Engineer: What surface does this antibody Fv cover on DMC1, the meiotic recombination protein from Pucciniales?

The target sequence is: MSADSETRFFTDVDALQDLGISAQDIKKLKEGGFATVKAVLTASRRQLANIKGISETKVEKIKDSASKLSGPSFKTG

The starting heavy and light chains are: VH: EVQLVESGGGLVQPGGSLRLSCAASGFTLSNYRMHWVRQAPGKGLEWVAVVIPKIGLINYADSVKGRFTISADTSKNTAYLQMNSLRAEDTAVYYCSRDEYPSSGPSYYWGQGTLVTVSS VL: DIQMTQSPSSLSASVGDRVTITCRASQDIFEYLAWYQQKPGKAPKLLIYSADKLQSGVPSRFSGSRSGTDFTLTISSLQPEDFATYYCQQYGGSGGVTTFGQGTKVEIK

A model of the two together, with the target as the first chain:
């Protein structure tokens, strides 16, 4: 009930909007079958670059943003 | 059960300061977008500010930039709104809300609000 | 800044009427539009999110639709408990920035 609820708000790929990924690009990710932050993280850069309208530069930003969002509480304490 | 409880409202003179608190229970506040939304008497809803503690993101409405500071204390599971240089037009009921974006709709959980009156 | 223009500001209607309220965004917000109901002295209640998705527990007489940057809330058959003020909210801006429409007060005729 508790811990699973807390982590769910980062599951939807829409959350990348908070890190500057446009709503248009998020729609393209969903249409390409990448509906979650985890799916974006596990996808290869080639898989994401195959999405129509998603350039290699955008793939880099998208992967970096997904990493920041799902990660990383592994910082200096 | 999710609850949000605002406190810290009251009567203050123009130019004064108040700090509002939004105490959260039933969830970890740092994992959500937390908003302040205000409503002047007889008027509509006006968004004021957002904090997303996990990524350190903060944004404000233009009407309050430079005067208001939103923050969160994760050890107390509480969001704050520090309001400085208060003006008569800041008079409103102040709500905090938990943003359900992206998993569902934006603001489903709201507190009951706290009244701020800025008057001589 | 994304502006939301909501109309009408008020309307009078009878129980059983079909009610339509509109919001127009100043730029494309895709489907990121919500509708709220608010009664005096209470916090807003979420009705519709993602333009056309009904929030759990909300009666099916409420519906939302989108055409470009124009959004509509429809109440198919107005009930006594539906007399309230309604707000749209855009949430398609980055960084959690959001804007409410001005509100529509639905009054008994």
């Amino acid at each position: 009930m508790s811990a699973d609820s807390e982590t769910r708000f980062f599951t939807d790929v829409d959350a990348l909007q908070d890190l500057g990924i446009s709503a248009q690009d998020i729609k393209k990710l969903k249409e390409g079958g990448f509906a979650t932050v985890k799916a974006v993280l596990t996808a290869s850069r080639r898989q994401l670059a195959n999405i129509k309208g998603i350039s290699e530069t955008k793939v880099e930003k998208i992967k970096d943003s997904a990493s920041k969002l799902s990660g990383p509480s592994f910082k200096t304490g | 059960e999710v609850q949000l409880v605002e406190s810290g409202g009251g009567l203050v003179q123009p130019g004064g300061s108040l700090r509002l608190s939004c105490a959260a229970s039933g969830f970890t506040l740092s994992n959500y977008r937390m908003h302040w939304v205000r409503q002047a008497p007889g008027k509509g809803l006006e968004w004021v500010a957002v904090v997303i503690p996990k990524i350190g993101l903060i944004n404000y409405a233009d009407s309050v930039k430079g005067r208001f500071t939103i923050s969160a204390d994760t050890s107390k599971n509480t969001a704050y709104l520090q309001m400085n240089s208060l003006r008569a037009e800041d008079t409103a009921v102040y709500y905090c809300s938990r943003d359900e974006y992206p998993s569902s709709g934006p603001s489903y959980y709201w507190g009951q609000g706290t009244l701020v009156t800025v008057s001589s | 800044d994304i502006q939301m223009t909501q109309s009408p500001s008020s309307l009078s209607a009878s129980v059983g009427d079909r009610v339509t309220i509109t919001c127009r965004a100043s730029q494309d917000i895709f489907e990121y539009l919500a509708w709220y109901q608010q009664k005096p002295g209470k916090a807003p209640k979420l009705l519709i999110y993602s333009a056309d998705k009904l929030q759990s527990g909300v009666p099916s007489r409420f519906s939302g639709s989108r055409s470009g940057t124009d959004f509509t809330l429809t109440i198919s058959s107005l009930q006594p408990e539906d007399f309230a003020t309604y707000y749209c909210q855009q949430y398609g801006g980055s960084g959690g920035v959001t804007t409410f429409g001005q509100g529509t007060k639905v009054e008994i005729k």

Analyst: It covers short helices and loops near the start of the target sequence. Numbering runs sequentially along each chain, with no antibody scheme. Target Asp18 forms a salt bridge with heavy Arg33, while target Asp14 accepts a hydrogen bond from light Tyr32. Heavy Ile55 rests against target Leu19, and light Phe30 against target Ala23 and Gln24. All structures and outcomes here are computed, and no binding has been measured.

Engineer: Take heavy proline 102 to histidine with light tyrosine 32 to phenylalanine. How does that mutant fare?

Analyst: It is predicted to weaken binding. In CDR-H3, Pro102 lies against target Phe9, Asp12, Asp14 and Ala15, and histidine is bulkier. In CDR-L1, phenylalanine lacks the hydroxyl that bonds to target Asp14. Either could matter, but the mutant has no reliable placement to inspect.

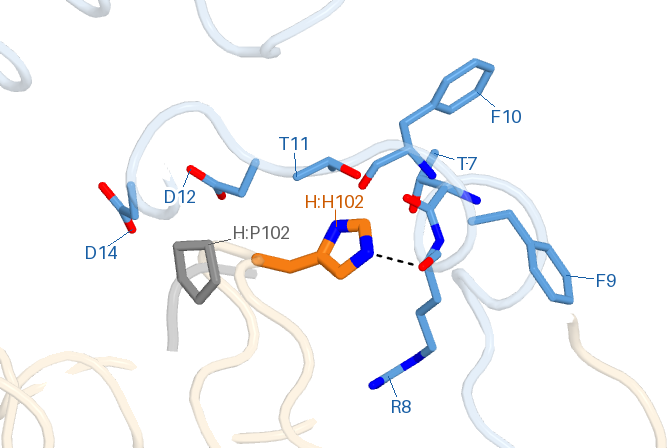
Heavy proline 102 to histidine near target Phe9, Asp12 and Asp14, with the old side chain gray, the new one orange and target residues blue. These views use one predicted model apiece and draw its polar contacts as dashes; a bond that most other predictions lack is treated as absent in the text.

Engineer: What about light glycine 93 to leucine?

Analyst: Predicted binding is about level with the incumbent, the best design so far, which remains the starting one. This CDR-L3 glycine only grazes target Gln17, and the leucine mutant's position is too uncertain to interpret.

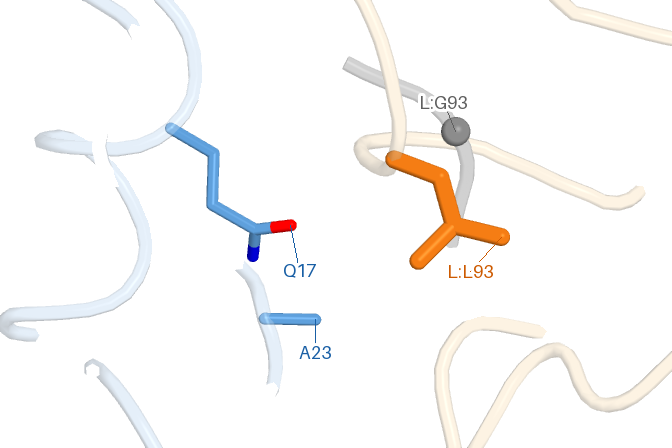
Light glycine 93 to leucine beside target Gln17 and Ala23.

Engineer: And light serine 94 to threonine?

Analyst: That is predicted to strengthen binding, so it becomes the incumbent. Serine brushes target Gln17, whereas threonine settles against target Gly20, whose lack of a side chain plausibly leaves room for the extra methyl. The light Gly93 backbone gains a hydrogen bond to target Gln17. Heavy Tyr32 also reaches target Glu6, though heavy Pro102 leaves target Ala15.

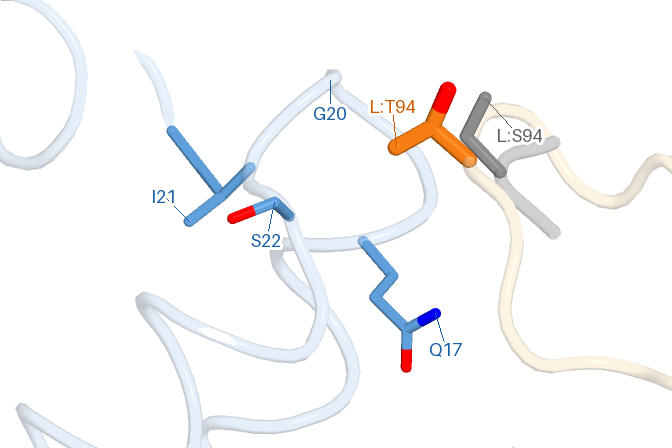
Light serine 94 to threonine near target Gln17, Gly20 and Ile21.

Engineer: What does light glutamine 55 to isoleucine do?

Analyst: The substitution is predicted to weaken binding and is dropped. Neither residue at this CDR-L2 position keeps a steady hold on the target, and the light Tyr91 backbone even gains a hydrogen bond to target Gln17. The contacts do not explain the result.

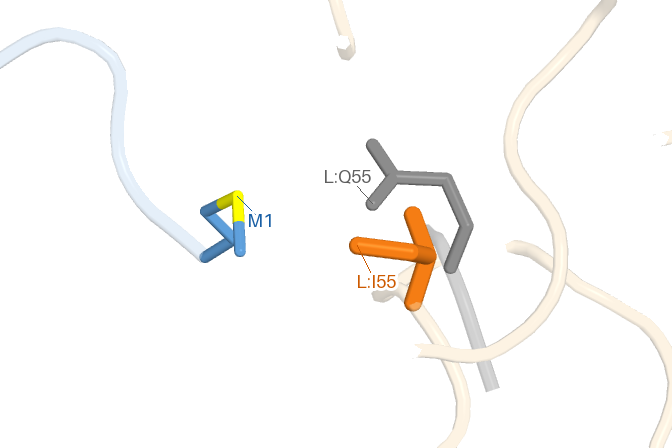
Light glutamine 55 to isoleucine, shown with target Met1.

Engineer: Suppose we pair heavy tyrosine 32 to leucine with heavy leucine 57 to isoleucine.

Analyst: Together they are predicted to strengthen binding, and both carry forward. In CDR-H1, leucine gives up the tyrosine's contacts with target Glu6 and Phe9. In CDR-H2, position 57 goes from skimming target Asp18 to resting on target Leu19. That hydrophobic pairing may help, but neither substitution can be credited alone.

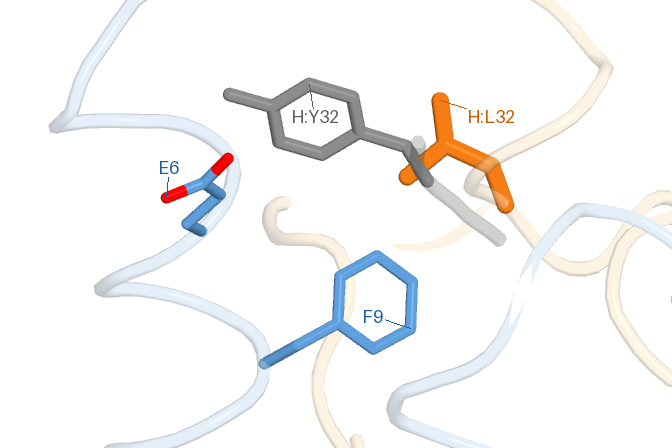
Heavy tyrosine 32 to leucine near target Glu6 and Phe9.

Engineer: How about heavy serine 30 to glycine, heavy isoleucine 57 to phenylalanine and light tyrosine 91 to phenylalanine?

Analyst: They are predicted to weaken binding sharply, so the incumbent stays. Heavy Ser30 in CDR-H1 and light Tyr91 in CDR-L3 have only glancing contacts, with target Ser73 and Gln17 respectively. A ring at heavy 57 might crowd target Leu19, but without a dependable model of the complex the cause stays open.

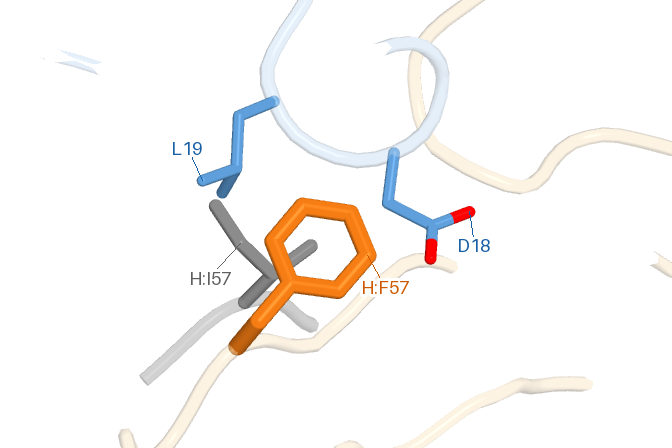
Heavy isoleucine 57 to phenylalanine beside target Asp18 and Leu19.

Engineer: What happens with heavy serine 104 to proline?

Analyst: Proline is predicted to strengthen binding and joins the incumbent. It keeps the serine's contact with target Asp14 and adds Gln17. The Fv shifts, so heavy Ser103 hydrogen-bonds to target Asp14 and heavy Pro102 meets target Thr11 and Ala15. Meanwhile heavy Lys54 loses its bonds to the target backbone at Gly71 and Phe74, and heavy Ile55 leaves target Leu69. Proline restricts the backbone and may hold CDR-H3 in a shape suited to this patch.

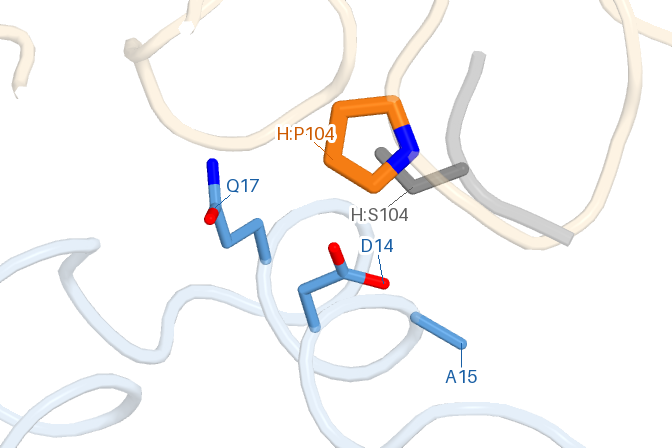
Heavy serine 104 to proline near target Asp14, Ala15 and Gln17.

Engineer: Consider heavy tyrosine 101 to phenylalanine with heavy serine 103 to asparagine.

Analyst: This CDR-H3 pair is predicted to weaken binding and is set aside. Phenylalanine sits more firmly against target Asp18 and Leu69 than tyrosine does by this stage. Asparagine, however, loses the serine's hydrogen bond to target Asp14 and merely skims Thr11, Asp12 and Ala15. Light Glu31 also comes close to target Asp14, where like charges may repel.

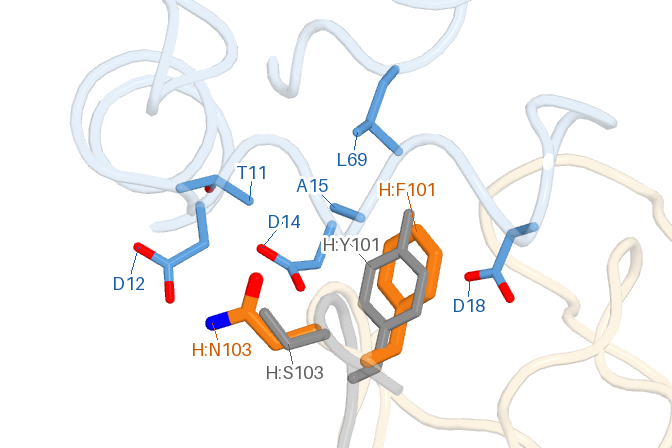
Heavy tyrosine 101 to phenylalanine and serine 103 to asparagine, with target Asp12, Asp14, Asp18 and Leu69.

Engineer: And heavy serine 103 to asparagine by itself?

Analyst: Alone, it is also predicted to weaken binding, so serine stays. Asparagine leans on target Asp12 and again misses the hydrogen bond to Asp14. Its amide can donate such a bond, but in this setting the longer side chain seems poorly aligned.

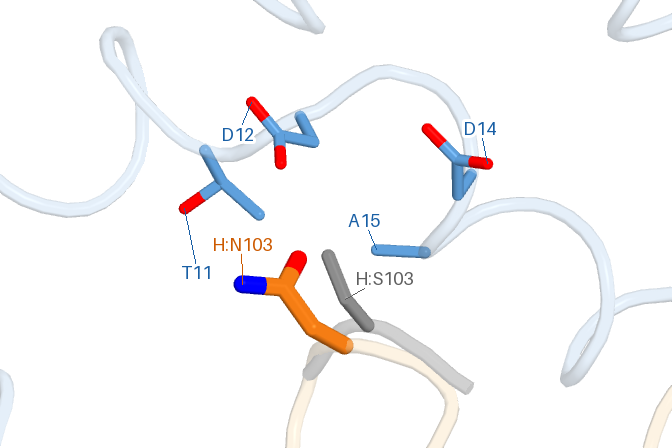
Heavy serine 103 to asparagine near target Asp12 and Asp14.

Engineer: What of heavy serine 103 to arginine with light threonine 94 to leucine?

Analyst: That mutant is predicted to weaken binding greatly and is discarded. Arginine might seem suited to target Asp14, but it is much longer than the serine bonded there, and leucine is larger than the threonine against target Gly20. Crowding is only a guess, because the predicted arrangement is unreliable.

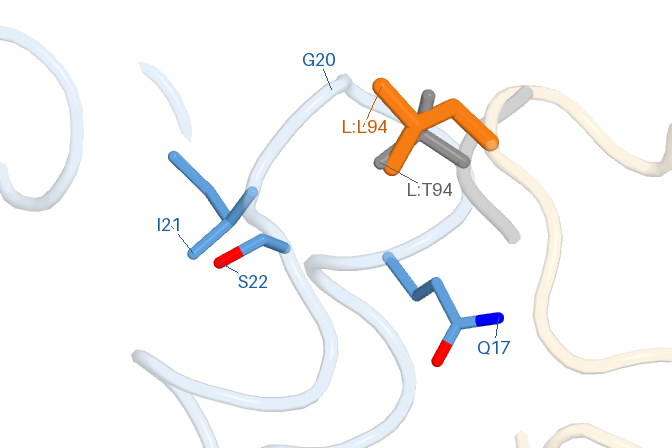
Light threonine 94 to leucine near target Gly20 and Ile21.

Engineer: On the light chain, take glutamate 31 to aspartate, tyrosine 32 to histidine and threonine 94 to histidine.

Analyst: The combination is predicted to weaken binding, leaving the incumbent in place. The shorter Asp31 loses the glutamate's salt bridge to target Lys27. His32 keeps target Gln17 and Ala23 but drops the hydrogen bond to Asp14. His94 stays against target Gly20 and bonds to the Gln17 backbone. The light Gly95 backbone switches its bond from target Gln17 to Asp18, and heavy Ile55 and Ile57 leave target Leu19. The losses apparently outweigh the gains.

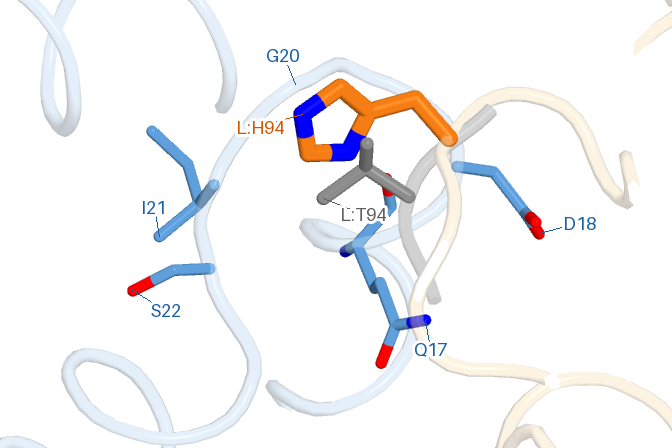
Light threonine 94 to histidine near target Gln17, Asp18 and Gly20.

Engineer: How does light glycine 92 to glutamine compare?

Analyst: It is predicted to weaken binding severely, so glycine stays. This CDR-L3 residue lies at the edge of contact with target Gln17 and Ala23. The mutant cannot be placed with confidence, but the loop may need glycine's small size or its unusual backbone angles.

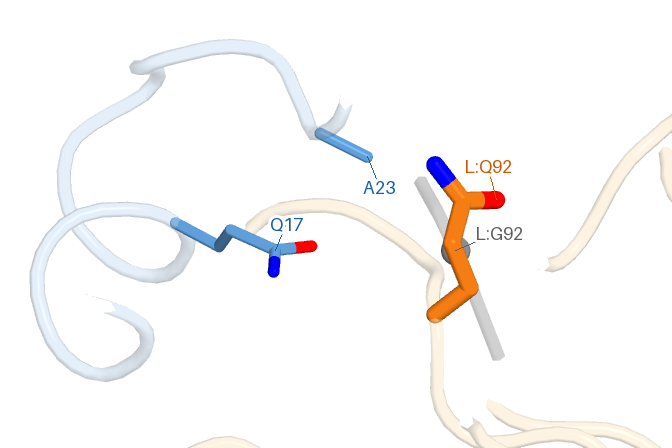
Light glycine 92 to glutamine beside target Gln17 and Ala23.

Engineer: And heavy proline 104 to alanine?

Analyst: Alanine is predicted to weaken binding, and proline is retained. Contact with target Asp14 survives, but contact with Gln17 goes, the Fv shifts, and heavy Ser103 loses its bond to target Asp14. With serine also less favorable here, the ring likely both touches the target and positions its neighbor.

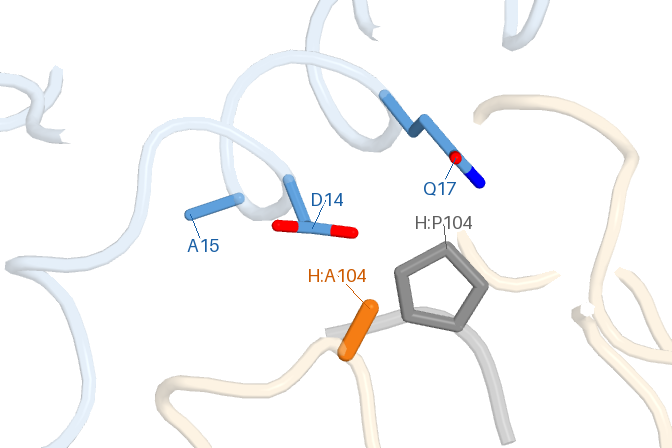
Heavy proline 104 to alanine near target Asp14, Ala15 and Gln17.

Engineer: What about light glycine 95 to glutamine?

Analyst: It leaves predicted binding essentially unchanged and is not adopted. The backbone hydrogen bond from this CDR-L3 position to target Gln17 persists. The new side chain reaches target Gly20, while heavy Ile57 loses target Leu19, so the changes may cancel.

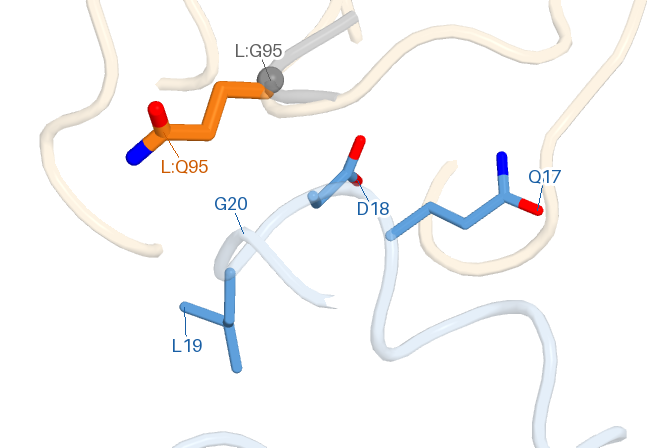
Light glycine 95 to glutamine near target Gln17, Leu19 and Gly20.

Engineer: Take heavy proline 102 to tyrosine, light phenylalanine 30 to tyrosine and light glycine 96 to lysine.

Analyst: These are predicted to weaken binding by a wide margin, and none is kept. Heavy Pro102 sits against target Thr11 and Ala15, light Phe30 covers target Ala23, Gln24 and Lys27, and light Gly96 just reaches target Asp18. Each substitution adds bulk, but no trustworthy structure shows which matters.

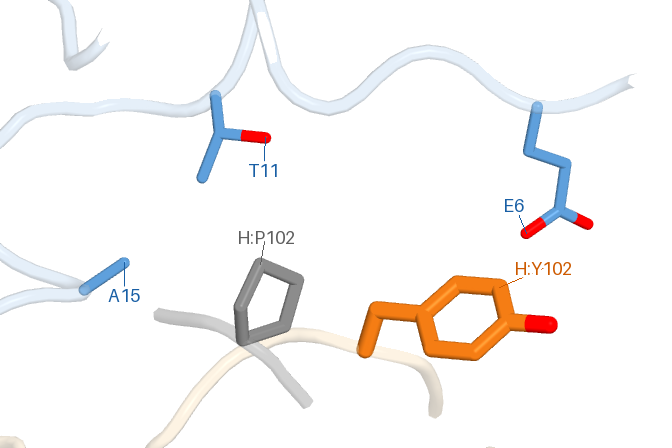
Heavy proline 102 to tyrosine, overlaid on the earlier design's pose, with target Glu6, Thr11 and Ala15.

Engineer: What if we change light threonine 94 to serine?

Analyst: The reversal is predicted to weaken binding markedly, so threonine stays. Serine still touches target Gly20, but the light Gly93 backbone loses its hydrogen bond to target Gln17. Threonine's branch may steady the loop, although that loss may not explain so large an effect.

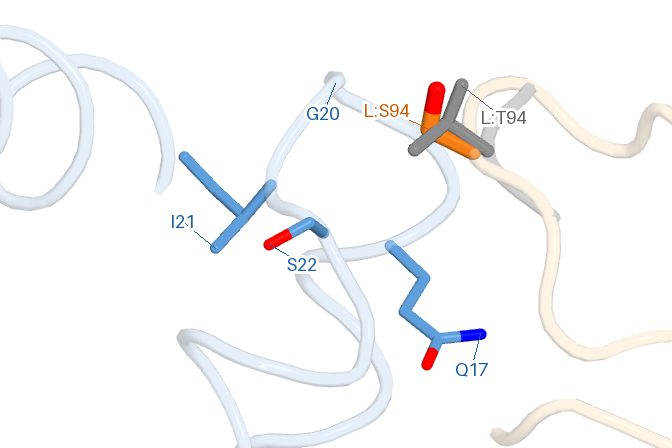
Light threonine 94 to serine near target Gln17 and Gly20.

Engineer: How about heavy serine 103 to asparagine, light glycine 93 to serine and light glycine 95 to leucine?

Analyst: This mutant is predicted to strengthen binding and becomes the incumbent. Light Leu95 keeps the backbone bond to target Gln17 and adds contact with Leu19 and Gly20, while light Thr94 reaches target Ile21. Heavy Asn103 now bonds to both target Asp14 and the Asp12 backbone. Light Ser93 gives up its predecessor's bond to target Gln17, heavy Ile57 leaves target Leu19, and heavy Pro102 leaves target Thr11. Asparagine is unfavorable alone, so its fit appears to depend on context, and no single substitution earns the credit.

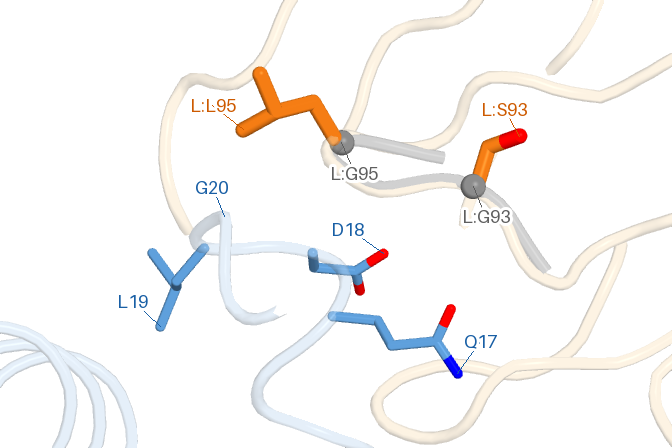
Light glycine 95 to leucine and glycine 93 to serine, with target Gln17, Asp18, Leu19 and Gly20.

Engineer: Which design is best overall?

Analyst: That last mutant, which has a confidently modelled interface and is predicted to bind far more strongly than the start. It carries heavy Leu32, Ile57, Asn103 and Pro104, with light Ser93, Thr94 and Leu95.

Its sequences are: VH: EVQLVESGGGLVQPGGSLRLSCAASGFTLSNLRMHWVRQAPGKGLEWVAVVIPKIGIINYADSVKGRFTISADTSKNTAYLQMNSLRAEDTAVYYCSRDEYPNPGPSYYWGQGTLVTVSS VL: DIQMTQSPSSLSASVGDRVTITCRASQDIFEYLAWYQQKPGKAPKLLIYSADKLQSGVPSRFSGSRSGTDFTLTISSLQPEDFATYYCQQYGSTLGVTTFGQGTKVEIK

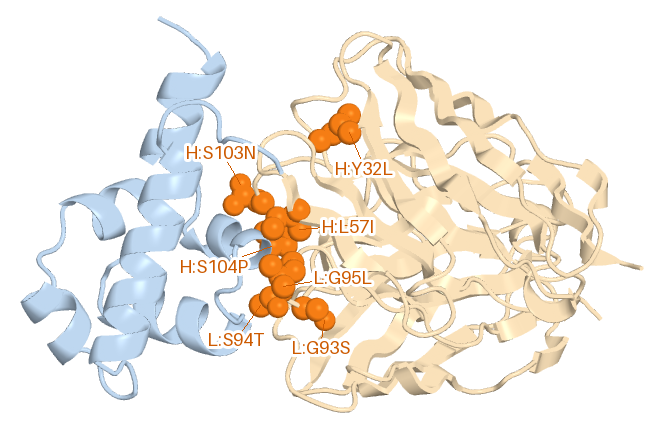
The whole final complex, with the target pale blue, the binder pale orange and side chains that differ from the start as orange spheres.

Engineer: So what does this target want from a binder?

Analyst: The predictions favor hydrogen-bond donors around target Asp14, supplied by light Tyr32 and by serine or, in the right setting, asparagine at heavy 103. They retain opposite charges at the salt bridges, heavy Arg33 for target Asp18 and light Glu31 for target Lys27. Nonpolar side chains suit target Leu19, as heavy Ile55 and light Leu95 illustrate, and the ring of light Phe30 covers target Ala23 and Gln24.

The clearest single preferences are proline at heavy 104, against target Asp14 and Gln17, threonine at light 94, against target Gly20, and glycine at light 92. The predictions argue against serine at light 94, serine or alanine at heavy 104, and glutamine at light 92. Bulky replacements for heavy Pro102 or light Thr94, and removal of the light Tyr32 hydroxyl, also look risky, though that evidence comes only from combined substitutions.